Interviewer: The target is the Fe-S metabolism protein SufE, from the Bacteroidota/Chlorobiota group.

Target sequence: MASFLEKESDLESRFSRLPDWELKYKYIMSMGEKVGLLPPEEIVPDKLVQGCQSQVWLVAEPQHDKQGNVASIHYRTDSDSAITKGLAALVAGYYSGESPEDIVKQEPTFLSKLGLDTHLSPTRSNGLLAMVRQIKQLAVVAMS

Starting minibinder: MAEESRRRRRWDREDFRELIDIMFKAFRKLKKRAPDSEEQEKILEKFFDEIDQEYKEYRRLNREREQ

The two are predicted to dock like this:
Amino acid sequence: MASFLEKESDLESRFSRLPDWELKYKYIMSMGEKVGLLPPEEIVPDKLVQGCQSQVWLVAEPQHDKQGNVASIHYRTDSDSAITKGLAALVAGYYSGESPEDIVKQEPTFLSKLGLDTHLSPTRSNGLLAMVRQIKQLAVVAMS
Amino acid sequence: MAEESRRRRRWDREDFRELIDIMFKAFRKLKKRAPDSEEQEKILEKFFDEIDQEYKEYRRLNREREQ
Repeated sequence: MASFLEKESDLESRFSRLPDWELKYKYIMSMGEKVGLLPPEEIVPDKLVQGCQSQVWLVAEPQHDKQGNVASIHYRTDSDSAITKGLAALVAGYYSGESPEDIVKQEPTFLSKLGLDTHLSPTRSNGLLAMVRQIKQLAVVAMS
Repeated sequence: MAEESRRRRRWDREDFRELIDIMFKAFRKLKKRAPDSEEQEKILEKFFDEIDQEYKEYRRLNREREQ
């Protein structure tokens, strides 16, 4: 809970320093470029997120503690669209490093706090929510 | 010749970022001429589509350079 609040505060601070949405879109695209490409063996139908207008691949990497329990999950993403890849990196980064239980519970309130729900088309906004649902589904699988 | 050949085939992160900068400068000019926010959104979505046409080639070339 506190970790998500800190991530939201950091993102809000970075977004507020950008004076217009053109710069904010460029920042989003730069976040996608920093995460690089998924290897070809992960660009497969099993990793596709359903409900996105562009192709989005999502990979969950559970991290185990000394007792063998899943302590946290790291998410990696890719897309064939520059803006979508940046948005996926933003969502995956927000949820990465958190426990599966906290991931399942956390509503994606940061999307509205950053204004993404009103500055993206409805189709793109629904695609972001589809990514969040897939992230949570993968967290549920990791708990079992 | 080798240098020029490498530059033509090198589409790195900096090259793509420069393309994005150029395209967003053009977008700002078109947005100022749009009559309302609905037309601005249409122009933006078209702009994302145009960026993505170039991005797909960028991805293809980056995969070839990685091996």

Designer: Every structure here, and every gain, loss or lack of effect, is computed rather than measured.

Interviewer: The first round mutates the binder at Ile20→Leu + Arg28→Asn + Glu45→Arg + Arg59→Lys. What do the original residues touch?

Designer: Ile20 rests on target Met29, while the others form salt bridges with target Asp20, Arg124 and Asp78, respectively. The modelled interface deteriorates sharply, leaving no reliable placement. Lost charge pairing may contribute, especially with arginine now facing target Arg124.

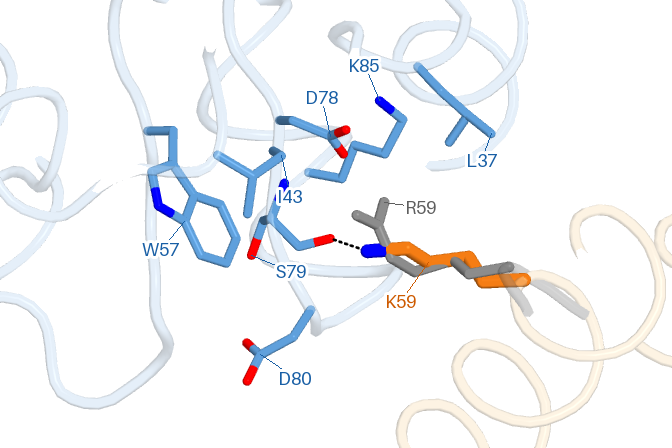
Arg59→Lys near target Asp78 and Ser79, with the old side chain gray, the new one orange and target residues blue. Dashes in these pictures mark polar contacts in a single prediction; the text follows the consensus of the predictions, so the two can differ.

Interviewer: What about Lys31→Thr + Phe48→Asn?

Designer: Lys31 pairs with target Glu22, and Phe48 lies against target Tyr25, Met29 and Ile83. This is strongly disfavored by the calculation, which finds no convincing complex. Asparagine probably suits that hydrophobic patch poorly, and threonine cannot form a salt bridge.

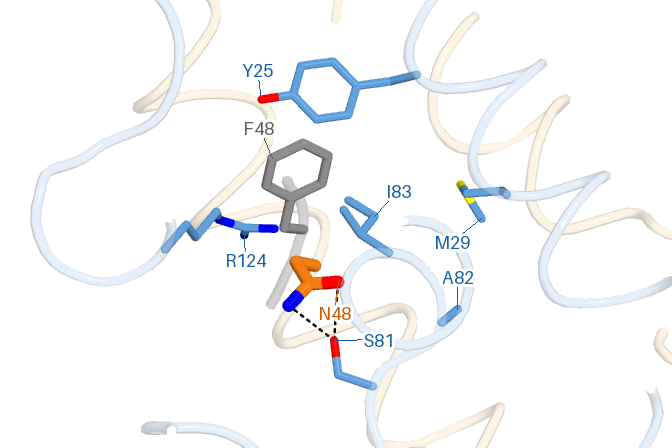
Phe48→Asn near target Tyr25, Met29 and Ile83.

Interviewer: And Glu39→Asp + Asn62→Gln?

Designer: Glu39 has no stable contact, and Asn62 grazes target Leu37. The pair is predicted to be beneficial and becomes the current lead. Both positions remain peripheral, so the contacts don't explain the gain.

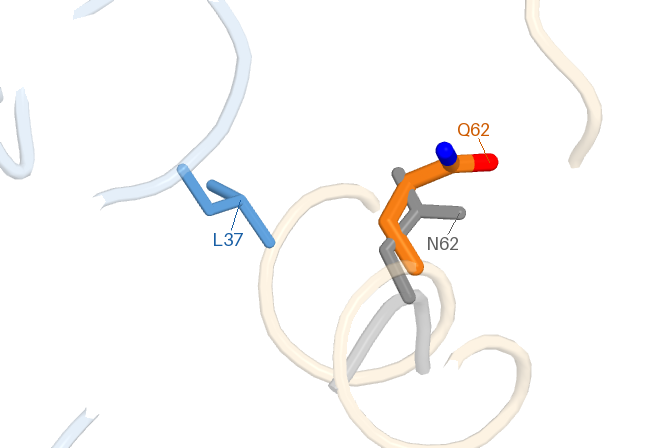
Asn62→Gln beside target Leu37.

Interviewer: Next comes Arg17→Lys + Phe27→Pro + Gln62→Asp + Gln67→Glu.

Designer: Arg17 is off the interface, Phe27 leans on target Glu22, and the glutamines skim target Leu37 and Pro40. The variant is far less likely to bind, by the model, and its position is uncertain. Proline, lacking a backbone hydrogen-bond donor, may disrupt the binder's second helix.

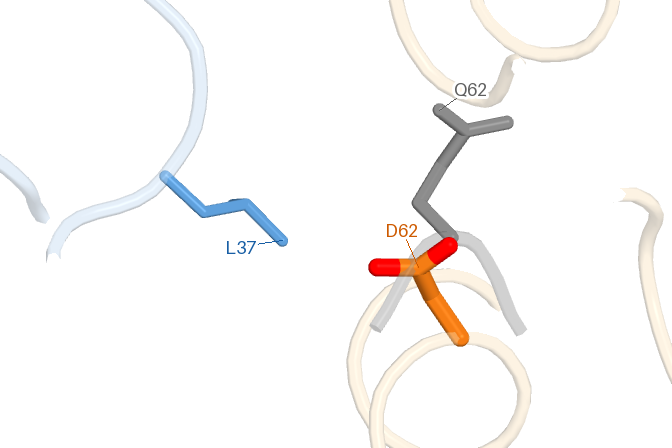
Gln62→Asp beside target Leu37.

Interviewer: How does Ile20→Asp + Phe24→Leu + Leu44→Met + Tyr55→Leu fare?

Designer: Ile20, Phe24 and Leu44 together cover target Glu22, Tyr25, Lys26 and Met29; Tyr55 covers target Asp80 through Ala82. The set is predicted to diminish binding greatly, with no dependable pose. Removing aromatic rings while placing a charge beside target Met29 plausibly spoils the packing.

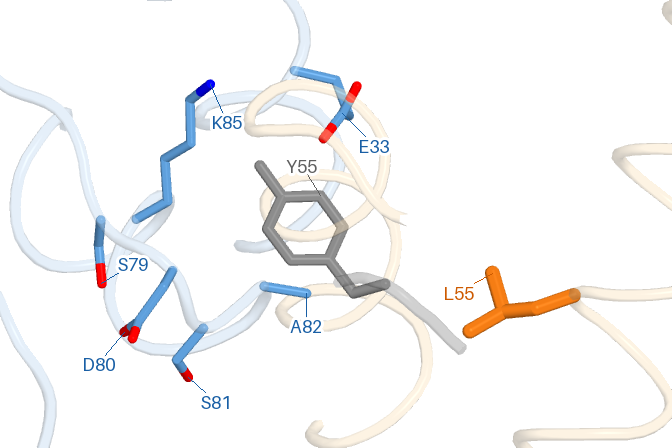
Tyr55→Leu, overlaid on the earlier pose, near target Asp80, Ser81 and Ala82.

Interviewer: Take Arg28→Glu + Leu44→Lys + Asp49→Glu + Arg63→Glu.

Designer: Arg28 bridges to target Asp20 and Glu22, and Leu44 meets target Tyr25. Asp49 brushes target Arg124, while Arg63 hydrogen-bonds to target Leu38's backbone. The calculation heavily disfavors this and cannot place the binder reliably. Glu28 would face acidic neighbours, and Lys44 would bring charge into a hydrophobic contact.

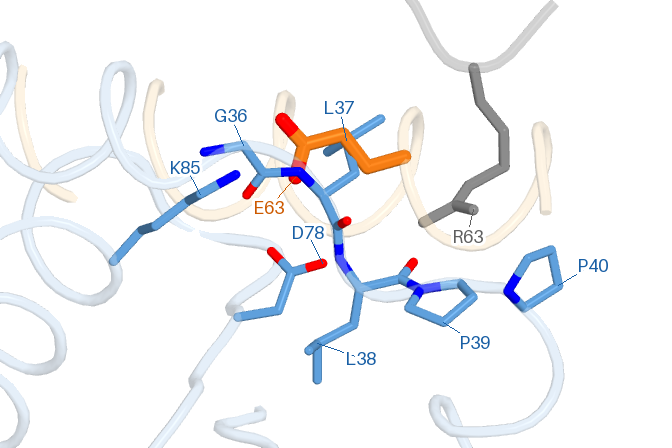
Arg63→Glu, overlaid on the earlier pose, near target Leu37, Leu38 and Pro40.

Interviewer: What happens with Phe16→Trp + Asp49→Asn + Arg63→Ile + Glu66→Ala?

Designer: Phe16 touches target Ala82, Arg63 lies along target Leu37 through Pro40, and the two acids make only glancing contacts. The modelled interface improves, making this the current lead. Trp16 now reaches target Glu33, Ile63 sits against target Leu37, and Asn49 and Ala66 are free. Matching isoleucine to leucine may help, though no mutation is isolated.

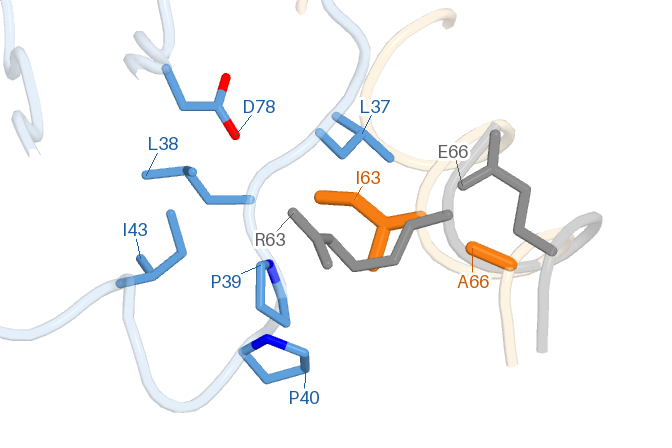
Arg63→Ile + Glu66→Ala near target Leu37 and Pro40.

Interviewer: Now Arg28→Asn + Phe48→Leu + Asp52→Asn + Arg59→Lys.

Designer: Arg28 and Arg59 pair with target Asp20 and Asp78. Phe48 meets target Tyr25 and Ile83, and Asp52 hydrogen-bonds to target Ser81 and Ala82. The combination is predicted to be highly deleterious. Many contacts survive, but Asn28 offers just a hydrogen bond to target Glu22, and binder Glu45 loosens around target Ser121 and Arg124. Weaker charge pairing and a smaller residue 48 could both matter.

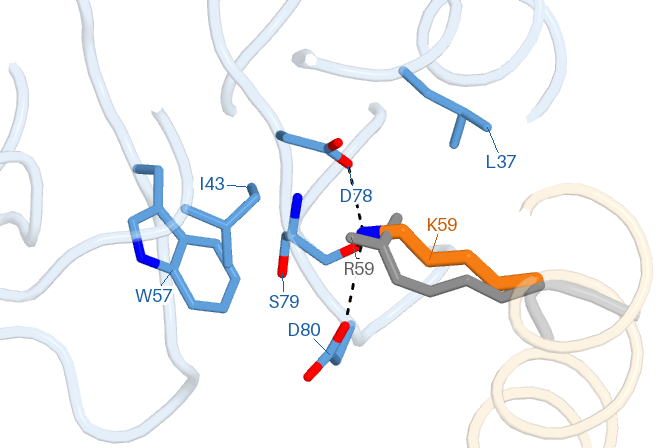
Arg59→Lys near target Leu37, Asp78 and Ser79.

Interviewer: And Asp21→His + Glu41→Phe + Leu44→Glu + Arg59→Lys?

Designer: Asp21 and Arg59 form salt bridges with target Lys26 and Asp78; Glu41 and Leu44 touch target Ser121 and Tyr25. The modelled interface deteriorates. Phe41 spreads over target Leu120 through Pro122, Glu44 hydrogen-bonds to target Tyr25, and Lys59 keeps its bridge. However, binder positions 21, 28 and 31 lose their salt bridges, which may outweigh the added packing.

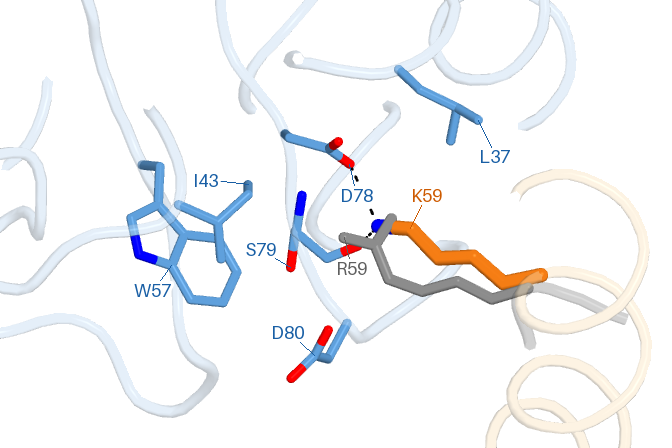
Arg59→Lys near target Trp57, Asp78 and Asp80.

Interviewer: What of Arg13→Lys + Leu19→Val + Phe27→Tyr + Arg60→Lys?

Designer: Arg13 pairs with target Glu33, Phe27 contacts target Glu22, and the others have no regular partner. The result is predicted to be neutral, so the current lead stays. Tyr27 preserves its contact while Lys13 loses the salt bridge, suggesting that bridge is dispensable.

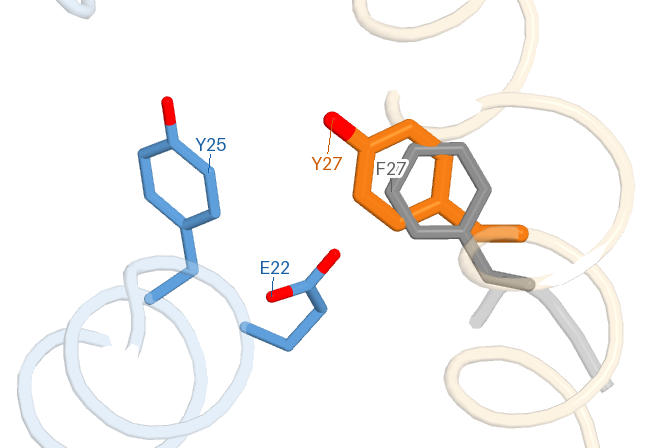
Phe27→Tyr near target Glu22 and Tyr25.

Interviewer: Consider Ser5→Asn + Arg59→His.

Designer: Ser5 is away from the interface; Arg59 engages target Asp78 and the backbone of target Ser79. This is predicted to diminish binding markedly. His59 hydrogen-bonds to both and touches target Trp57, but the salt bridge disappears and binder contacts near target Ser121 fade. Shorter, mostly uncharged histidine is the likelier cause.

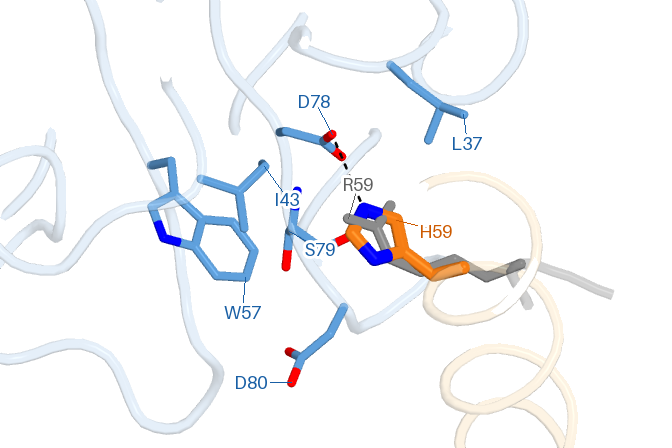
Arg59→His near target Trp57, Asp78 and Ser79.

Interviewer: How about Glu4→Ala + Lys25→Ala + Arg59→Tyr + Glu64→Arg?

Designer: Of these binder residues, only Arg59 consistently contacts the target, at Asp78 through Asp80. The variant is less likely to bind, by the model. Tyr59 covers that stretch and hydrogen-bonds to target Asp78, but apparently cannot replace arginine's charge and its bond to the target backbone.

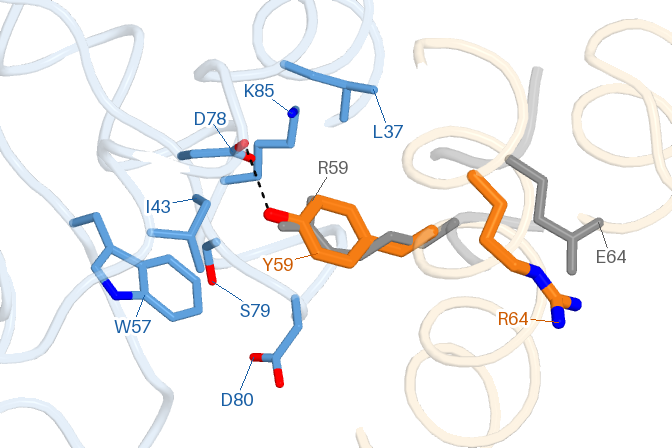
Arg59→Tyr + Glu64→Arg near target Leu37, Asp78 and Asp80.

Interviewer: What does Trp16→Met + Tyr55→Val do?

Designer: Trp16 rests against target Glu33, and Tyr55 against target Asp80 through Ala82. The modelled interface deteriorates badly. Met16 loses contact, Val55 scarcely reaches the target, and binder Ile20 also comes away. Lost aromatic bulk is a plausible explanation.

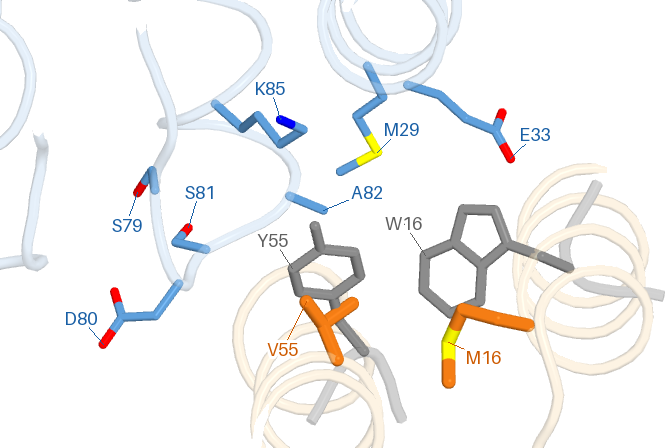
Trp16→Met + Tyr55→Val near target Glu33, Asp80 and Ala82.

Interviewer: Then there is Glu45→His + Phe48→Tyr + Tyr55→Leu + Arg59→Asn.

Designer: Glu45 and Arg59 pair with target Arg124 and Asp78, Phe48 contacts target Tyr25 and Ile83, and Tyr55 lies over target Ser81. These mutations are strongly disfavored by the calculation, and no trustworthy pose emerges. Both charge pairs and the ring at 55 go together, so the blame cannot be apportioned.

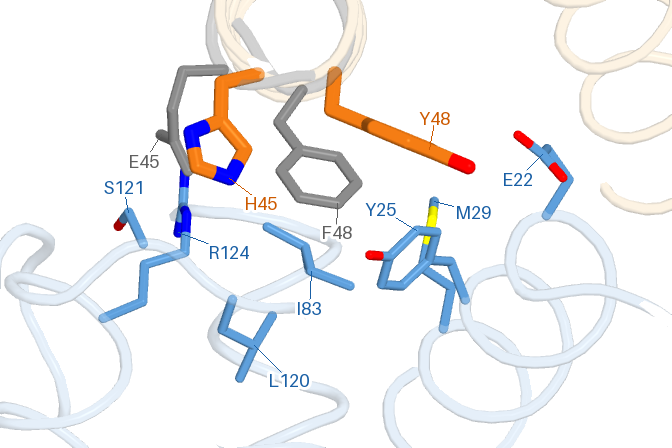
Glu45→His + Phe48→Tyr, overlaid on the earlier pose, near target Tyr25, Ile83 and Arg124.

Interviewer: And Arg33→Lys + Ile51→Val?

Designer: Binder Arg33 has no lasting partner, and Ile51 touches target Met29. Predicted binding is essentially unchanged, and the current lead stands. Val51 still reaches that methionine, so the extra carbon seems unnecessary.

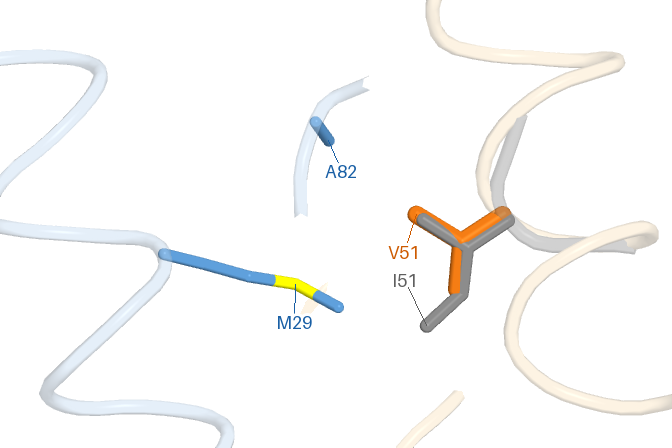
Ile51→Val near target Met29 and Ala82.

Interviewer: What about Ile20→Leu + Phe27→Tyr + Ile51→Val + Lys56→Arg?

Designer: Both isoleucines contact target Met29, Phe27 meets target Glu22, and Lys56 holds nothing steadily. This set is predicted to boost binding and becomes the current lead. The first three keep those partners, while Arg56 gains a salt bridge and a backbone hydrogen bond with target Asp80. Its guanidinium group, able to bond in several directions, may explain the gain, although it is not tested alone.

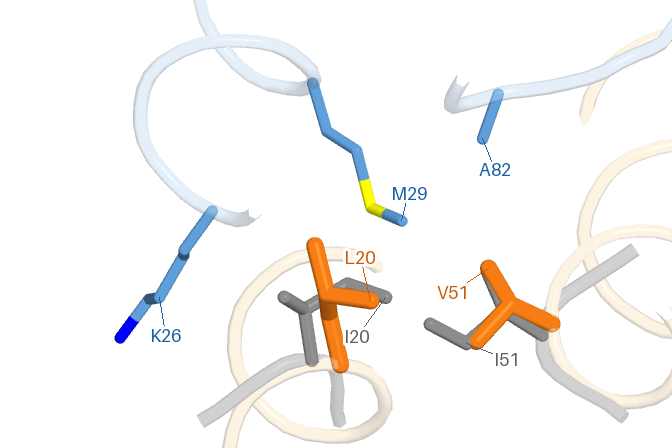
Ile20→Leu + Ile51→Val near target Lys26, Met29 and Ala82.

Interviewer: How does Leu20→Val + Lys31→Ile + Arg56→Lys + Gln62→Phe compare?

Designer: Leu20 touches target Met29, Lys31 and Arg56 pair with target Glu22 and Asp80, and Gln62 grazes target Leu37. The variant is much less likely to bind, by the model. Val20 keeps its contact and Phe62 settles on target Leu37, but Ile31 detaches and Lys56 merely rests against target Asp80. The lost salt bridges probably cost more than the new packing returns.

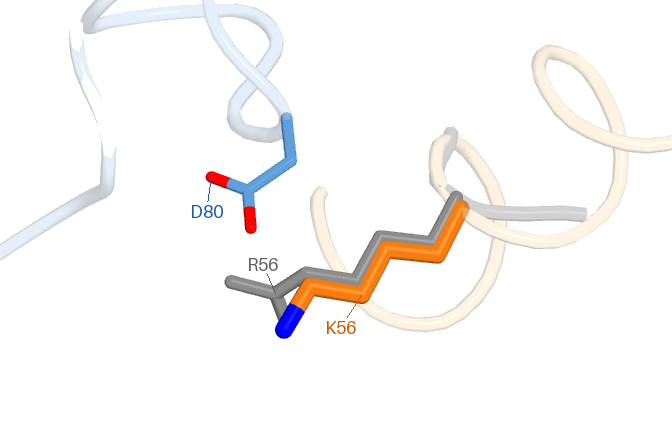
Arg56→Lys beside target Asp80.

Interviewer: Which design comes out best overall?

Designer: The one from round sixteen, which also carries the mutations of rounds three and seven. The calculation favors it far above the start and places it confidently.

Its sequence: MAEESRRRRRWDREDWRELLDIMFKAYRKLKKRAPDSEDQEKILEKFFNEVDQEYREYRRLQIERAQ

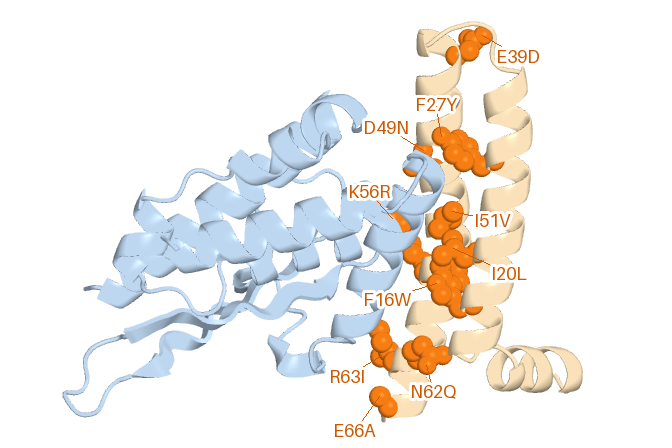
The whole final complex, with the target pale blue, the binder pale orange and side chains differing from the start as orange spheres.

Interviewer: What does this target want from a binder?

Designer: The predictions favor a hydrophobic centre bordered by matched charges, though grouped mutations leave individual contributions uncertain. Binder Phe24, Phe48 and aliphatic residues at 20, 44 and 51 cover the patch around target Tyr25 and Met29. Tyr55 and Asp52 hold the region around target Ser81, and Ile63 meets target Leu37.

Around that centre, the model prefers binder Arg28 and Lys31 facing target Asp20 and Glu22, with binder Asp21 and Glu45 facing target Lys26 and Arg124. It favors arginine at 56 and 59 for target Asp80 and Asp78; every variant replacing Arg59 fares worse, even with lysine. Tyrosine at 27 and valine at 51 appear tolerated. The predictions argue against shrinking the central aromatics, putting charge into the hydrophobic patch, neutralizing or reversing these charge pairs, and placing proline within a contacting helix.